# Substitutions in a minibinder against S-adenosylmethionine decarboxylase

The target was a bacterial S-adenosylmethionine decarboxylase proenzyme.

Target sequence: MKTIGRHLIAEYYDCRRETLDEVDTVRQAMVDAAQSIGATVIGESFHQFQPQGVSGTVVIAESHLSVHTWPENGYVAVDIYTCGGLDPRIGFELLRARLGANSCRVQEIVRGLPEEIDADATLTASDVQIISRTAPLQSWVPADLEPKAPQSSRVIAA

Starting binder sequence: HYAGLSFSELRRIFKKMSASEIDRLRRELEREVAEVERRIREAMANGGSEEEIARLKWELTGVADQLIMAEAVRRLQ

This is the structural model for those sequences.
Amino acid sequence: MKTIGRHLIAEYYDCRRETLDEVDTVRQAMVDAAQSIGATVIGESFHQFQPQGVSGTVVIAESHLSVHTWPENGYVAVDIYTCGGLDPRIGFELLRARLGANSCRVQEIVRGLPEEIDADATLTASDVQIISRTAPLQSWVPADLEPKAPQSSRVIAA
Amino acid sequence: HYAGLSFSELRRIFKKMSASEIDRLRRELEREVAEVERRIREAMANGGSEEEIARLKWELTGVADQLIMAEAVRRLQ
Repeated sequence: MKTIGRHLIAEYYDCRRETLDEVDTVRQAMVDAAQSIGATVIGESFHQFQPQGVSGTVVIAESHLSVHTWPENGYVAVDIYTCGGLDPRIGFELLRARLGANSCRVQEIVRGLPEEIDADATLTASDVQIISRTAPLQSWVPADLEPKAPQSSRVIAA
Repeated sequence: HYAGLSFSELRRIFKKMSASEIDRLRRELEREVAEVERRIREAMANGGSEEEIARLKWELTGVADQLIMAEAVRRLQ
């Protein structure tokens, strides 16, 4: 089914800090990760920020990969979204090695399941859990009321 | 402009825009990025807390997502 996708949400910890602030290095690692998955890269955009940090995306035929780095903390946030015929874990592991991450956390979400798409149209908004408290009465004042959502995570050994 | 949207949602919205519309959006987003970067530099120079600087950096990632997707889509046109 063409609707099935695999979406990895990855945290990389204790990375090589200098690497995280080098836009060309981060860009090349992300492009290589997309290619290692077997995705067709159709575009990319990467930015070096002040005082430090890199953000970017690799656009592939059906979806994307994205990255944000925090060199000051040795931390990188990545998501890899591919069609269901591709295995995004290949790109996750390449990035772990390229960024020099000593530990990581990853969550995989399977999206576009046919049975959910073909389900009875009686599904309603009551089936949606809203985690954010962006209700109209809450001001934009800094949210010191962040919810602690249950965490589903797997530790992937290097 | 489009804060909080996924890259898939941003891609769909931006693909419907003309080149001139995307160029206007990119310029606006570049100004927003520069303003958040300025606030980060000021916070660091004035001894701002780690929490304040972290919050600003997270704000930066939201604006950055919009800018990098707008640029990626523009290059495909």

Every structure and outcome below was computed, with nothing measured in a laboratory.

## 1. K57F

K57F, in the binder's third helix, was predicted to strongly disfavor binding. Lys57 had formed a salt bridge with target Glu72, whereas the mutant could not be placed reliably on the target. Phenylalanine is uncharged and cannot pair with a carboxylate, so the missing charge was a likely cause. The starting design remained the running best.

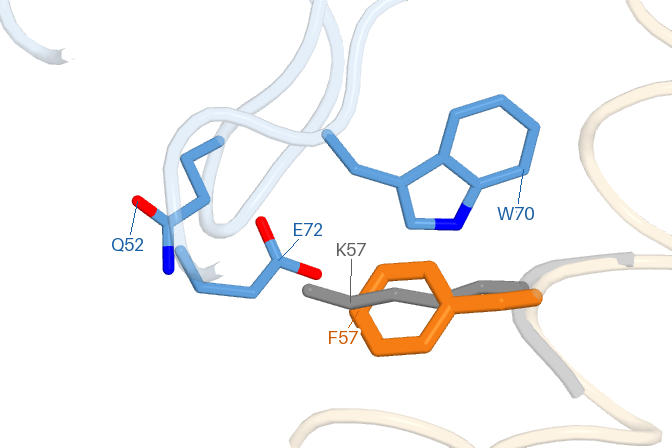
K57F laid onto the earlier design's pose, with the old side chain gray, the new one orange, and target Gln52, Trp70 and Glu72 blue. Dashes in these pictures mark polar contacts in a single prediction; the text counts only contacts that most of the models share.

## 2. A64Q

There was reason to expect that A64Q made binding much weaker. Ala64, in the binder's third helix, had rested against target Phe49, and with glutamine no dependable binding arrangement emerged. An alanine at an interface often marks a close fit, and the longer, polar side chain probably lacked room. Alanine was kept.

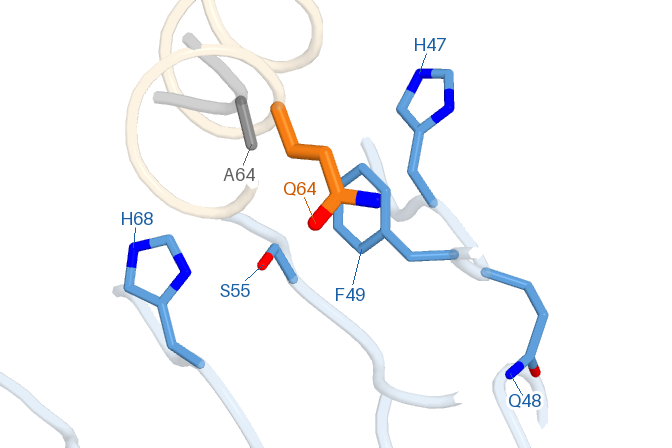
A64Q laid onto the earlier design's pose, near target His47, Phe49 and His68.

## 3. E71T

The predicted effect of E71T on binding, judged against the running best, was a reduction. Binder Glu71, on the third helix, had hydrogen-bonded to target Ser45 and His47 while also lying against that histidine. The mutant's placement was uncertain, but threonine was plausibly too short to reach both partners. Glutamate stayed.

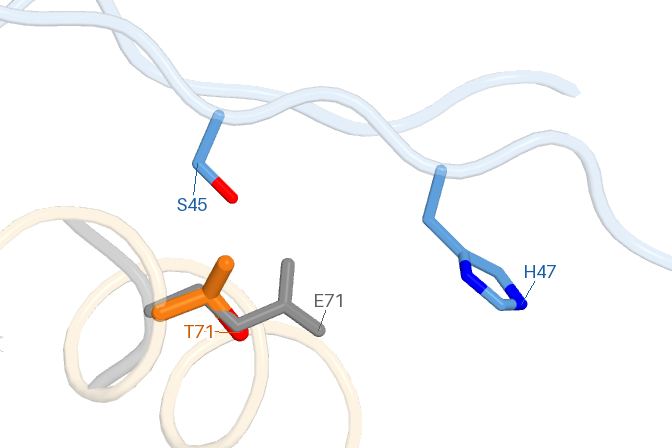
E71T beside target Ser45 and His47.

## 4. I40L

I40L left the design a weaker binder in the prediction. Ile40, in the binder's second helix, had packed against target Pro51; the leucine version gave no trustworthy complex. The two side chains have the same size but branch at different carbons, which suggested that shape mattered here as well as hydrophobicity. The substitution was dropped.

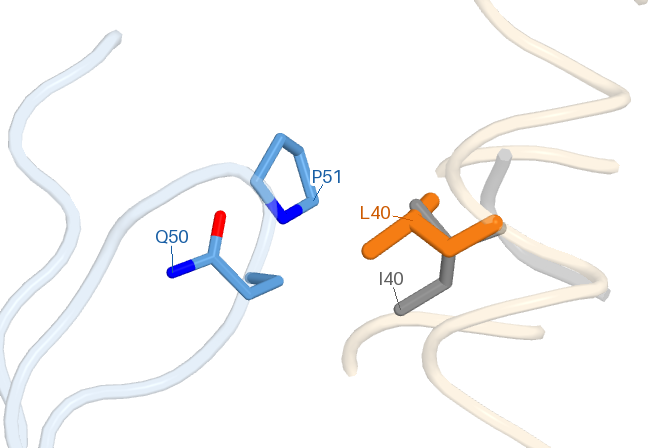
I40L next to target Gln50 and Pro51.

## 5. T61R

T61R, in the binder's third helix, was predicted to favor binding. Thr61 had packed against target His68 and Trp70. Arginine preserved both contacts and added a hydrogen bond to the backbone of target Thr69, although binder Met44 loosened from target Pro51. Arginine's length probably let it lie along the rings while its polar tip reached the main chain. This mutant became the running best.

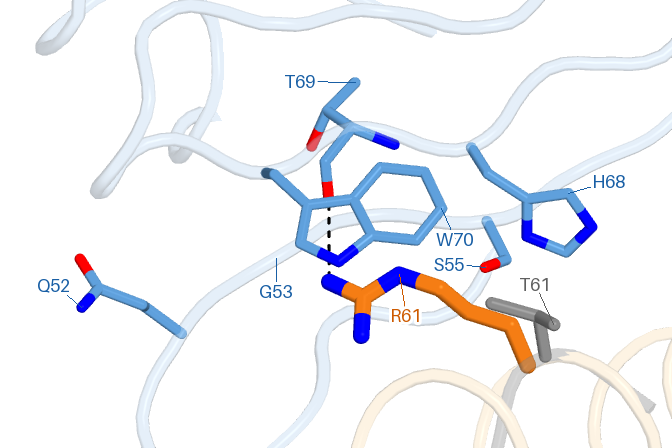
T61R with target His68, Thr69 and Trp70.

## 6. M44Y

M44Y was expected to make binding much weaker. Met44, on the binder's second helix, had only grazed target Pro51, and tyrosine made fuller contact with it. Elsewhere, however, binder Arg11 lost its packing against target Val59 and its hydrogen bonds to the backbone of target Ile60 and Ala61. The rigid ring may have shifted the whole binder, so that a local gain carried a distant cost. Methionine was retained.

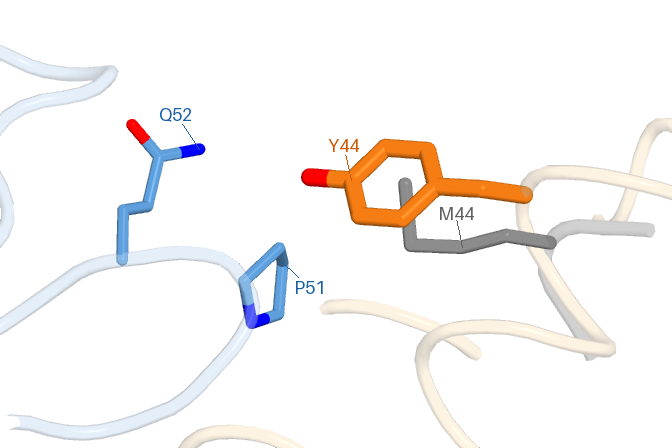
M44Y near target Pro51 and Gln52.

## 7. I68S

The computed effect of I68S on binding was a large reduction. From the third helix, binder Ile68 had covered Ser45, His47, Ser55, Gly56 and Thr57 on the target's strands, and its backbone had hydrogen-bonded to that same Ser45. The mutant had no well-defined position on the target. Small, polar serine presumably could not fill the space over this patch, and isoleucine stayed.

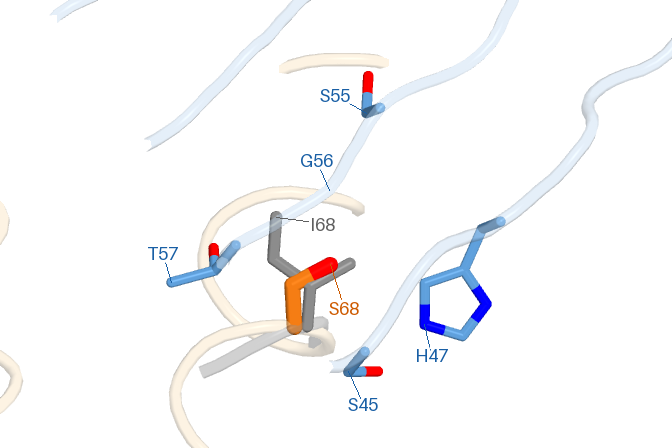
I68S over target Ser45, His47, Ser55, Gly56 and Thr57.

## 8. A72I

A72I made the design a much stronger predicted binder. Ala72, in the binder's third helix, had scarcely reached target Ser45, Thr57 and Val59. Isoleucine packed against all of them and against target Glu44, apparently filling a gap over the strands. The gain came even though binder Arg11 lost its contact with target Val59 and its hydrogen bonds to the backbone of target Ile60 and Ser63. The running best now carried T61R/A72I.

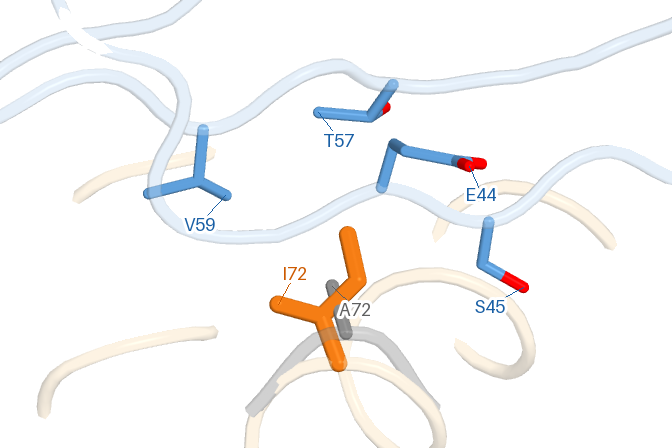
A72I with target Glu44, Ser45, Thr57 and Val59.

## 9. F7L

F7L, in the binder's first helix, favored binding in the prediction. Phe7 had touched target Thr57, Val59 and His64, while leucine kept only His64. In exchange, binder Arg11 and Met69 both settled against target Val59, and Arg11 regained its hydrogen bond to the backbone of target Ile60. The smaller side chain may have allowed its neighbors to sit closer. F7L was carried forward.

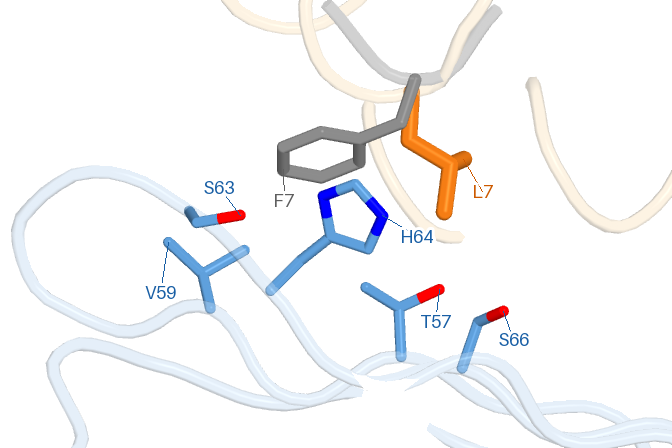
F7L near target Thr57, Val59 and His64.

## 10. K57W/D65S

There was reason to expect that K57W/D65S made binding much weaker. On the binder's third helix, Lys57 had paired with target Glu72, and Asp65 had hydrogen-bonded to target His68. The mutant complex was too uncertain for its contacts to be read. The result resembled that of K57F, which also traded the charge for a ring, but the share due to D65S could not be separated. Neither substitution was kept.

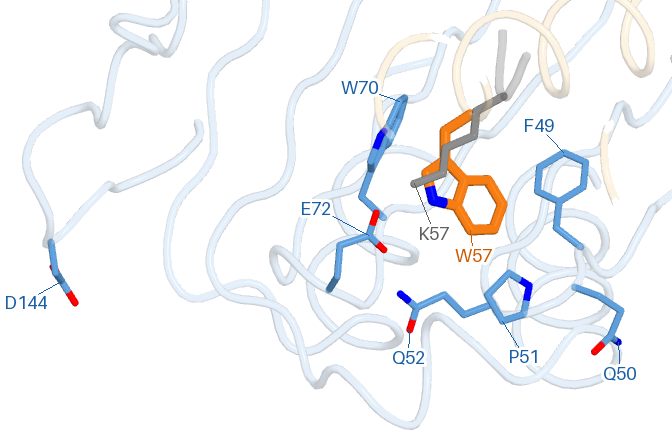
K57W with target Gln52, Trp70 and Glu72.

## 11. R41M/W58V

Judged against the running best, the predicted effect of R41M/W58V was an improvement in binding. Neither Arg41 in the binder's second helix nor Trp58 in its third had held a steady target contact in the running best. Met41 now packed against target Gln50, and Val58 just brushed target Trp70. Either the new loop contact or the removal of a bulky ring could have helped, as neither change was tried alone. Both entered the running best.

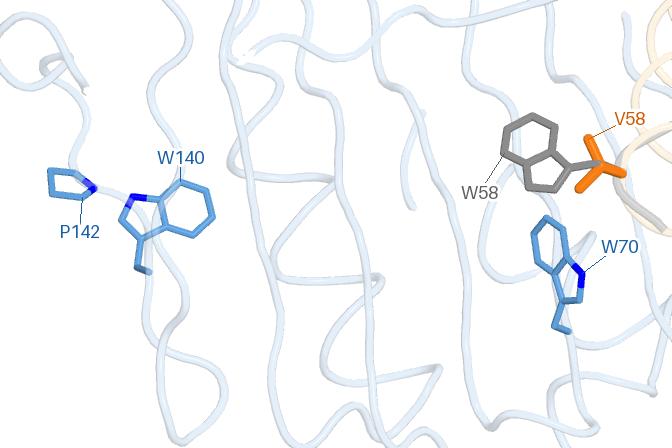
W58V with target Trp70, Trp140 and Pro142.

## 12. R11Y

R11Y left the design about as good a binder as before, according to the prediction. Arg11, in the binder's first helix, had leaned on target Val59 and hydrogen-bonded to the backbone of target Ala61 and Ser63. Tyrosine kept only the Val59 contact, suggesting that those bonds added little or that the ring made up for them. The running best kept arginine.

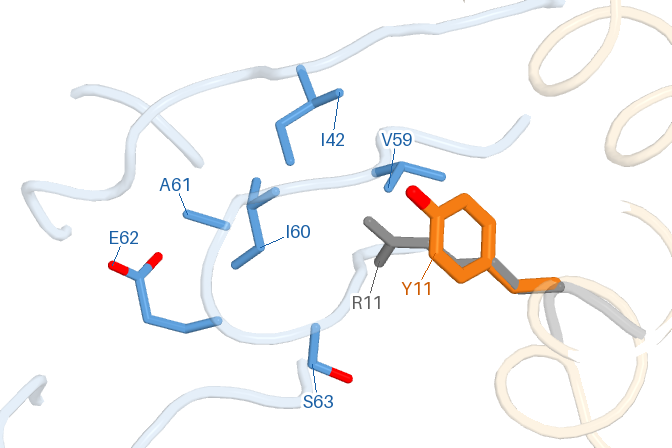
R11Y beside target Val59, Ala61 and Ser63.

## 13. R11F

R11F had an essentially neutral influence on predicted binding. Like tyrosine, phenylalanine at this binder position lay against target Val59 without arginine's hydrogen bonds to the target backbone. The two rings differ only by a hydroxyl, so that group seemed unimportant, and packing on Val59 was the feature all three side chains shared. The running best was unchanged.

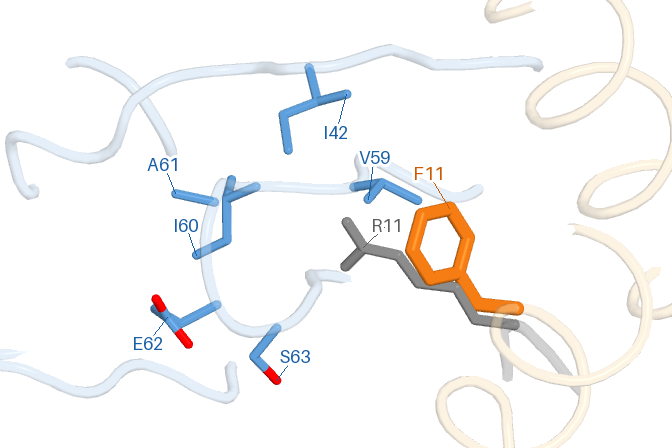
R11F beside target Val59, Ala61 and Ser63.

## 14. R61M/G62V

R61M/G62V was expected to make binding much weaker. In the binder's third helix, Met61 still packed against target His68 and Trp70 but lacked arginine's hydrogen bond to target Thr69. Binder position 62 had no lasting target contact as either glycine or valine. Farther away, binder Arg11 and Met69 came off target Val59, and binder Leu67 came off target His47. The lost bond, the bulk of a β-branched valine within the helix, or both may have disturbed the fit. The pair was discarded.

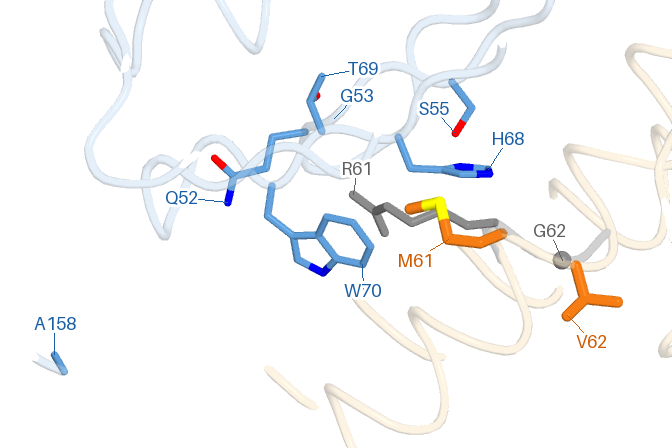
R61M/G62V near target His68, Thr69 and Trp70.

## 15. R61N

The modelled effect of R61N on binding was a large reduction. Binder Arg61 had spanned target His68, Trp70 and the Thr69 backbone, whereas the mutant could not be positioned with confidence. Asparagine can form hydrogen bonds, but it probably offered neither the reach nor the nonpolar surface that this site favored. Arginine stayed.

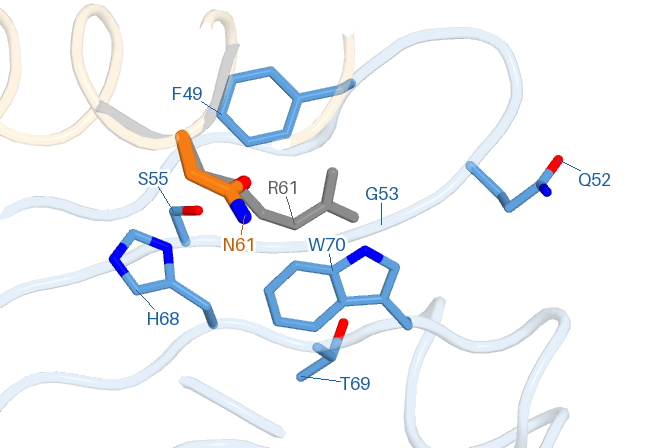
R61N laid onto the earlier design's pose, with target His68, Thr69 and Trp70.

## 16. L5E

L5E left the design a roughly equal binder in the prediction. Position 5 lay in a binder loop, where neither leucine nor glutamate touched the target consistently. That probably explained why so large a change in chemistry mattered so little. The substitution was not carried forward.

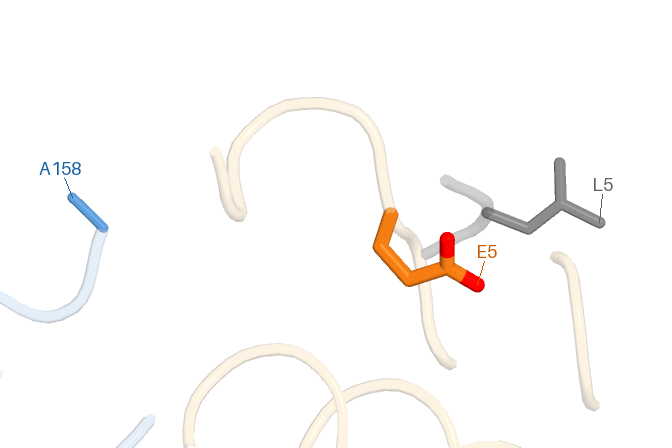
L5E with target Ala158.

## The best design and what the target favored

The overall best carried F7L/R41M/W58V/T61R/A72I. It was predicted to bind far better than the starting design, with a confidently modelled interface.

Final binder sequence: HYAGLSLSELRRIFKKMSASEIDRLRRELEREVAEVERRIMEAMANGGSEEEIARLKVELRGVADQLIMAEIVRRLQ

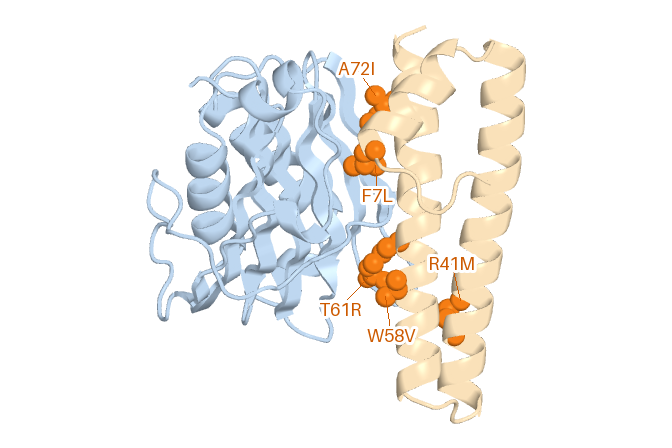
The whole final complex, with the target pale blue, the binder pale orange, and side chains that differ from the start as orange spheres.

The predictions favored a third helix fitted closely to the target's strands. Binder positions 68 and 72 did best with isoleucine over the surface around target Ser45 and Thr57, while position 64 preferred small alanine against target Phe49. At the edges, binder Leu7 suited target His64, and binder Ile40 suited target Pro51. Binder Met41 and Val58 were supported only as a pair.

The favored polar contacts came from long, charged binder side chains: Lys57 for target Glu72, Glu71 for target Ser45 and His47, and Arg61 for the target's Thr69 backbone and its neighboring rings. Binder position 11 accepted arginine or an aromatic ring against target Val59, and loop position 5 tolerated a charge.

The predictions argued against aromatic residues at binder position 57, tyrosine at 44, glutamine at 64, leucine at 40, and short polar side chains at 61, 68 and 71. Added bulk was favored where it appeared to fill a gap, but a new local contact was no guarantee of a better interface overall.